Mutations in a nanobody designed against a Telluria group DUF6916 domain-containing protein

Target, a DUF6916 domain-containing protein from the Telluria group (possibly a single domain): MASPLSYSFFADRIQQRFRVTAHAGVELQLLEAEQVAASLPGHQAFTLLFSGPLPALPQDIYTLDAPAHGELDLFLVPVAREGDAIHYQAIFN

Starting nanobody, numbered sequentially rather than by an antibody scheme: QVKLQQSGGGLVQPGGSLRLSCAASESVSNILLMGWYRQAPGNQRELVATIIFGVHKEYADSVKGRFTISRDNAKNTVYLQMNNLEPGDTAVYYCNLIGRDEGGKLQAYWGQGTQVTVSS

The site spanned target strand residues, including E34, T47, F75, V77, Q89 and I91, and loop residues, including V36, A37, L40, H43 and N93. The nanobody reached it with all three CDRs and with framework residues Y37, R45 and W110. All structures and binding outcomes here were computed, and none came from an experiment. Each design was compared with the parent sequence, meaning the best one up to that point.

Design 1 carried R100H in CDR3 and was predicted to bind far more weakly. In the parent sequence, R100 formed a salt bridge with target E34, whereas the mutant could not be placed reliably on the target. Histidine is shorter and mostly uncharged at neutral pH, so it probably could not sustain that pairing.

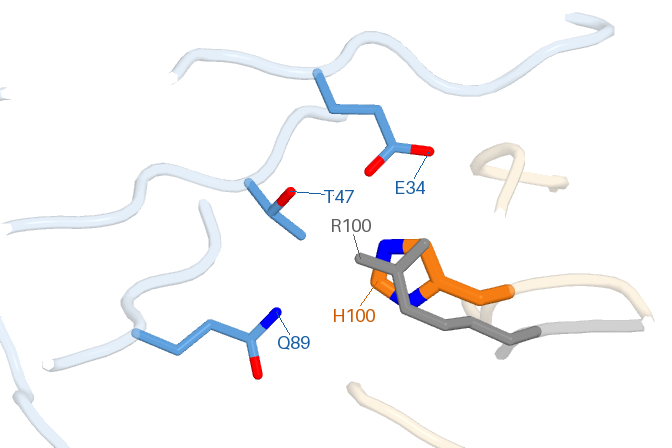
R100H overlaid on the parent pose near target E34, T47 and Q89, with the old side chain gray, the new one orange and target residues blue. In every panel, a dashed line is a polar contact in that particular model; a bond that most other predictions lack is treated as absent in the text.

With I98T, also in CDR3, predicted affinity fell sharply. Binder I98 had rested against target I91, and the mutant had no dependable binding geometry. Threonine keeps the branched shape but is smaller and carries a hydroxyl, which suggested that this contact needed nonpolar bulk.

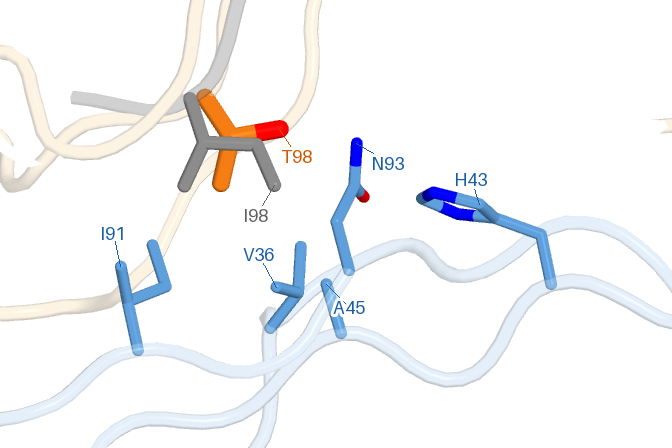
I98T overlaid on the parent pose, with target V36, I91 and N93.

Design 3 combined V55P in CDR2 with L106V in CDR3 and was far inferior by the score. V55 had touched target F75. L106 had lain against target E34, V36 and T47, with a hydrogen bond from its backbone to that of target A37. The mutant's placement was uncertain. Proline restricts the backbone and valine has less reach than leucine, but their effects could not be separated.

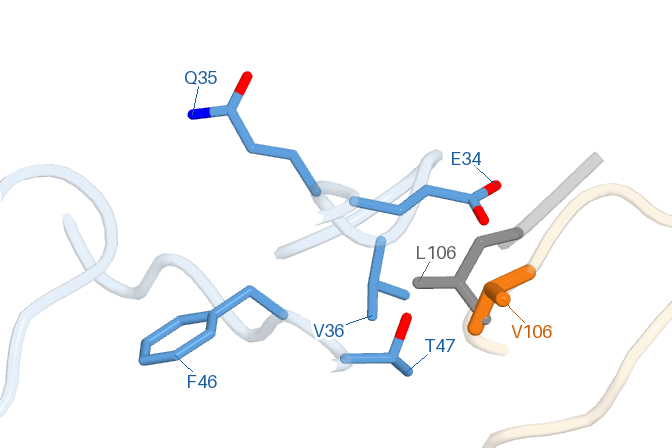
L106V with target E34, V36 and T47.

F53Y in CDR2 left predicted affinity about the same. The phenylalanine had contacted target F75, V77, Q89, A90 and I91. Tyrosine retained V77 and hydrogen-bonded to Q89, while binder I52 picked up F75 and binder W110 lost target H43. The new polar contact may have offset the lost packing. The mutation was not kept.

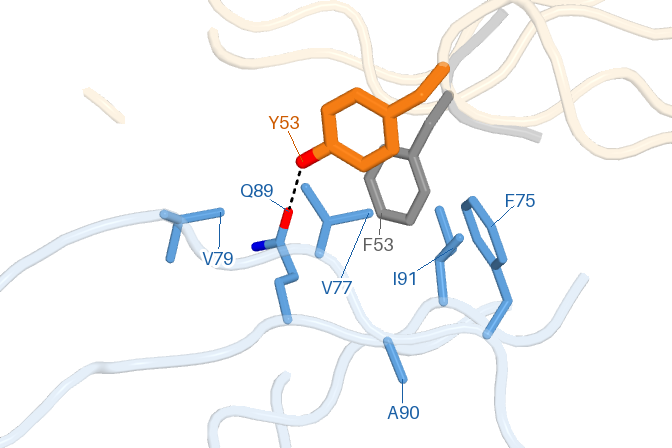
F53Y with target F75, V77, Q89 and I91.

Design 5, L106H, was predicted to bind much worse. The leucine's contacts with target E34, V36 and T47 gave way to an unresolved binding mode. A flat, polar imidazole was probably a poor substitute for an aliphatic side chain beside the target's valine.

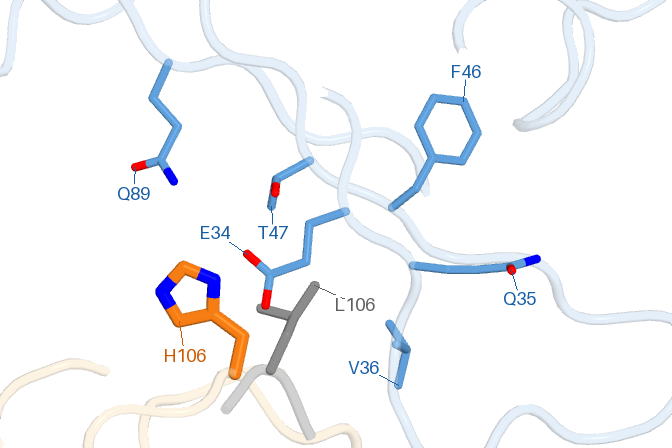
L106H overlaid on the parent pose, with target E34, V36 and T47.

Pairing L32F in CDR1 with I98R in CDR3 caused a large decrease in predicted affinity. Both original side chains had leaned on target I91, and no reliable complex emerged without them. A larger ring could have crowded this spot, or a charge could have been unfavorable against its nonpolar surface.

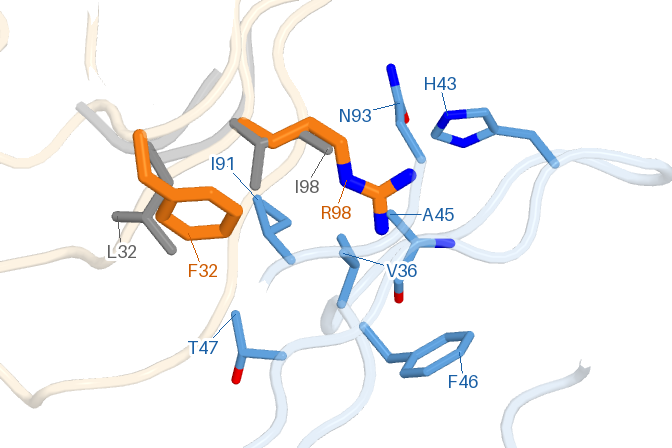
L32F and I98R overlaid on the parent pose, with target V36, T47 and I91.

Design 7 introduced N96Y in CDR3 and was roughly level with the parent sequence by the score. The asparagine had only grazed target H43 and N93. Tyrosine lay against N93 and hydrogen-bonded to it, while binder W110 lost its contact with H43. The closer approach brought no net advantage, and N96 stayed.

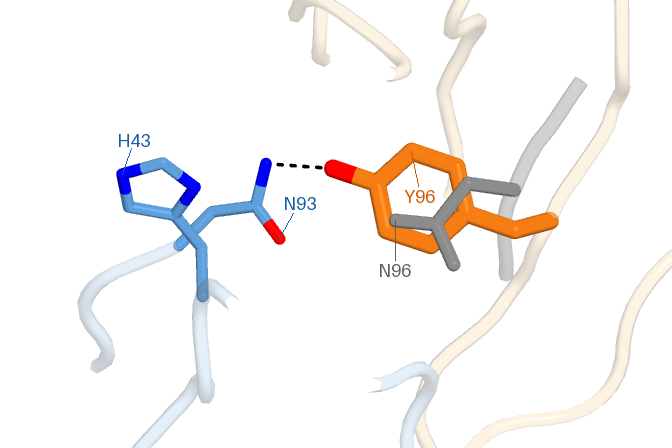
N96Y with target H43 and N93.

L106R was predicted to bind far more weakly. Although the leucine had adjoined the acidic target E34, arginine yielded no well-defined complex. Any charge attraction apparently failed to replace the leucine's fit against target V36 and T47.

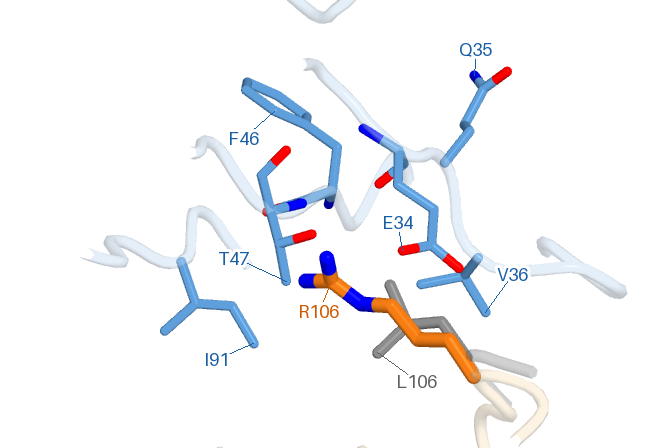
L106R overlaid on the parent pose, with target E34, V36 and T47.

With E58H in CDR2, predicted affinity rose. Neither side chain made a consistent contact with the target. Elsewhere, binder Y37 gained target L40, and binder Q107 and A108 reached target A37 and A38, respectively, while binder Y37 and W110 both lost target H43. Removing a negative charge may have favored this slight rearrangement, but the contacts did not explain the gain. This design became the parent sequence.

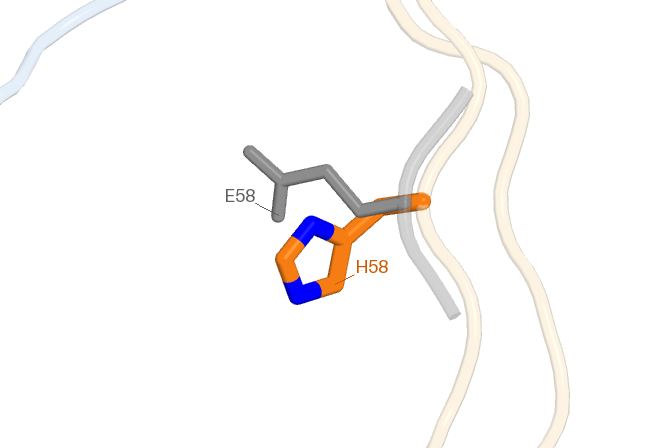
E58H, with no target residue close enough to be drawn.

Design 10 added L106Q and was predicted to bind worse. Glutamine preserved the leucine's contacts with target E34, V36 and T47 and the backbone bond to target A37, and it added a backbone-mediated hydrogen bond with E34. However, binder F53 lost target A90 and I91. As with histidine and arginine, a more polar side chain appeared to suit this position less well than leucine, even with an extra hydrogen bond.

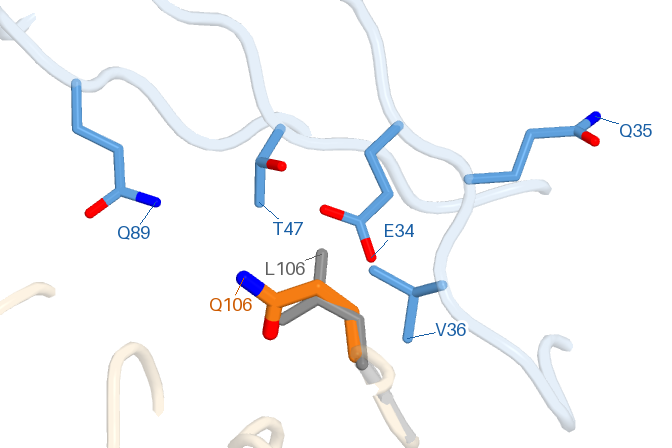
L106Q with target E34, V36 and T47.

The combination of F53I and R100S was far inferior by the score, and its position on the target was unreliable. It removed both the ring that had covered the patch around target V77 and the salt bridge to target E34. Losing the salt bridge may have been enough, given the R100H result, so isoleucine at position 53 could not be judged separately.

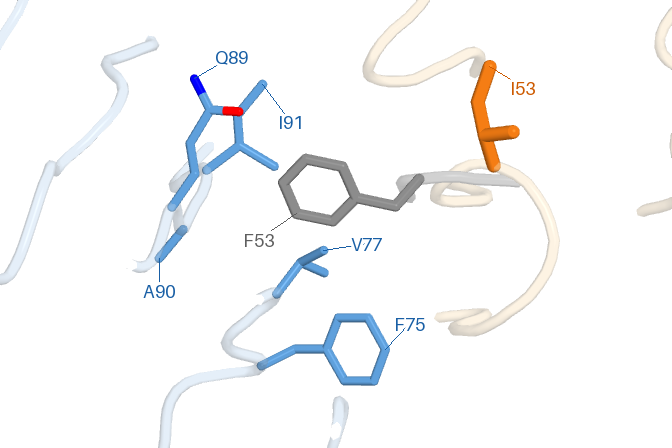
F53I overlaid on the parent pose, with target F75, V77, Q89 and I91.

Predicted affinity dropped steeply for design 12, which carried I98L and Q107R in CDR3. In the parent sequence, I98 contacted target V36 and I91, and Q107 touched target A37. The mutant did not settle into a credible complex. Leucine is as nonpolar as isoleucine but branches differently, so shape may have mattered at position 98, although this design alone could not exclude the arginine as the cause.

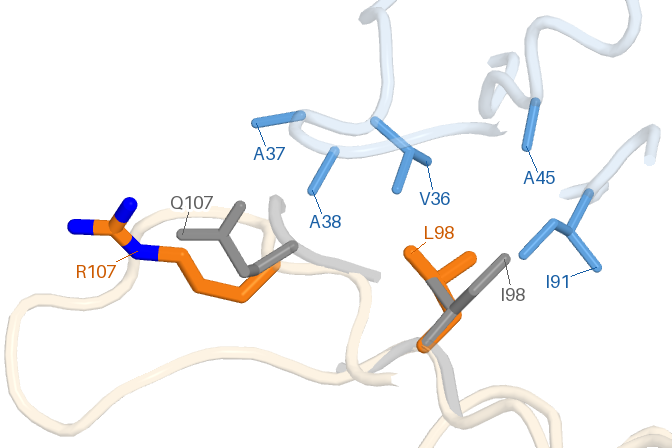
I98L and Q107R overlaid on the parent pose, with target V36, A37, A38 and I91.

Design 13 changed CDR1 through L32V and L33Q, and predicted affinity decreased. Both positions still touched target I91, and Q33 hydrogen-bonded to target N93, which the leucine had simply rested against. The smaller valine and polar glutamine probably covered I91 less effectively, but neither was tested alone.

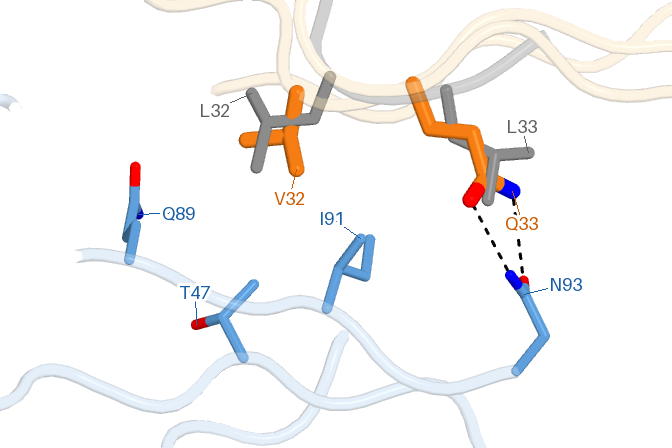
L32V and L33Q with target T47, Q89, I91 and N93.

L33F together with I98F was predicted to bind much worse. L33 had contacted target I91 and N93, and I98 had contacted target V36 and I91. With phenylalanines at both positions, the binding mode was uncertain. The rings may have been too bulky to share the space around I91, which would mean that nonpolar character alone was insufficient.

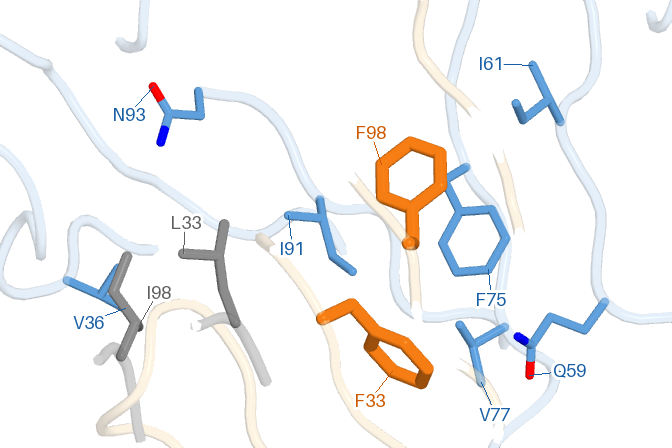
L33F and I98F overlaid on the parent pose, with target V36, I91 and N93.

Design 15, Q107H, showed little change in predicted affinity. Histidine touched target A37 as glutamine had. Binder L32 gained target T47 and Q89, and binder F53 exchanged target F75 for V79, while binder L33 lost target N93 and binder Y37 lost target L40. These shifts seemed to balance, and the mutation was not retained.

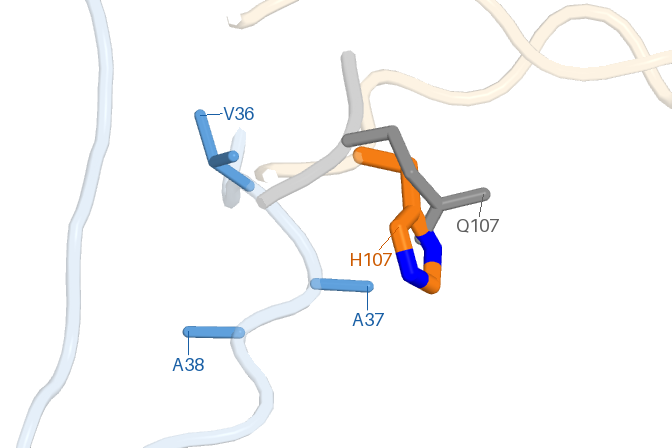
Q107H with target V36, A37 and A38.

Design 16 paired F53H with Q107R and was predicted to bind more tightly. H53 gave up the phenylalanine's broad packing, instead touching target V79 and hydrogen-bonding to target Q89. R107 extended the glutamine's contact with target A37 to A38. Binder L32 gained target T47 and Q89, and binder H56 gained target V77. Contacts were lost between binder L33 and target N93, binder Y37 and target L40, and binder V55 and target F75.

A small polar ring plausibly suited the mixed surface of target V79 and Q89, and arginine's long chain could lie along the target's alanines, but neither mutation could be credited alone. The presence of Q107R here also pointed to I98L as the likelier liability in design 12. Both mutations joined E58H in the parent sequence.

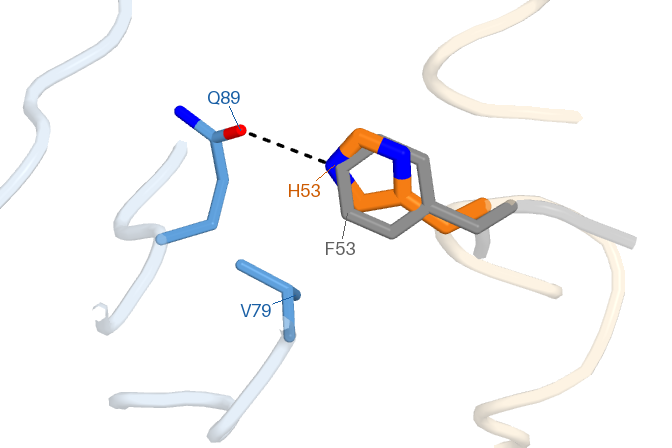
F53H with target V79 and Q89, with the previous binder overlaid on the new pose.

With H53E and H56W in CDR2, predicted affinity fell greatly. E53 still touched target V79 but lacked the histidine's hydrogen bond to target Q89. W56 kept the contact with target V77, spread onto target P78 and V79, and hydrogen-bonded to the P78 backbone. The lost bond or a charge beside V79 may have outweighed those additions, though the tryptophan itself could also have been unfavorable.

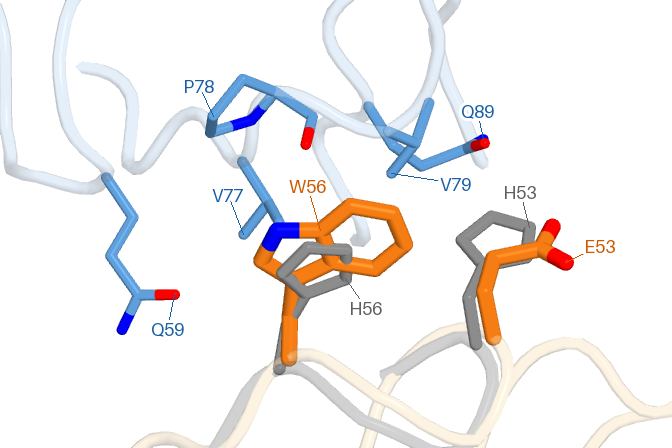
H53E and H56W with target V77, P78, V79 and Q89.

The best sequence overall was design 16, carrying F53H, E58H and Q107R: QVKLQQSGGGLVQPGGSLRLSCAASESVSNILLMGWYRQAPGNQRELVATIIHGVHKHYADSVKGRFTISRDNAKNTVYLQMNNLEPGDTAVYYCNLIGRDEGGKLRAYWGQGTQVTVSS

It was predicted to bind far better than the starting nanobody, and its modelled interface was of moderate confidence. In this complex, binder H58 contacted target F75, and binder K57 made a backbone-mediated hydrogen bond with target Q59.

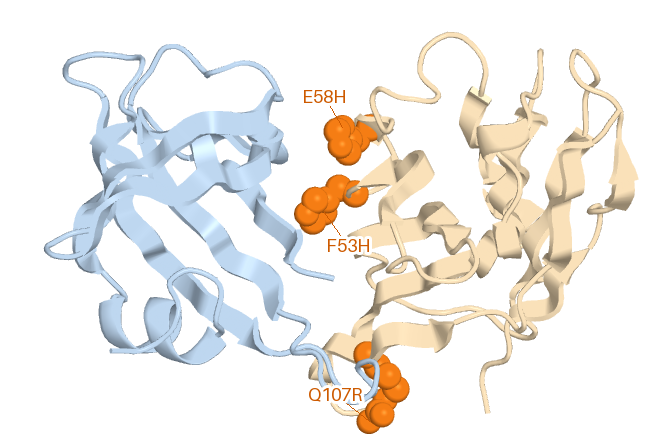
The final complex, with the target pale blue, the binder pale orange and side chains that differ from the start as orange spheres.

The predictions favor a binder that meets target V36, T47 and I91 with medium-sized aliphatic side chains and pairs a long, positively charged one with target E34. In this nanobody, that means L32, L33, I98 and L106, together with R100. The single mutations support I98, R100 and L106 most directly, while the CDR1 leucines were changed only in pairs of mutations. In the best model, the CDR3 backbone also bonds to target A37, binder Y37 and N96 hydrogen-bond to target N93, and binder R45 and W110 cover target L40.

There is more latitude around target V79 and Q89 and along target A37 and A38. The favored combination has a hydrogen-bonding ring at binder position 53 and arginine at 107, with histidine in place of glutamate at 58. The predictions argue against shortening and neutralizing R100, putting polar or charged residues at 98 or 106, crowding target I91 with aromatic rings, or combining E53 with W56. Added hydrogen bonds or wider contact did not by themselves ensure better predicted binding.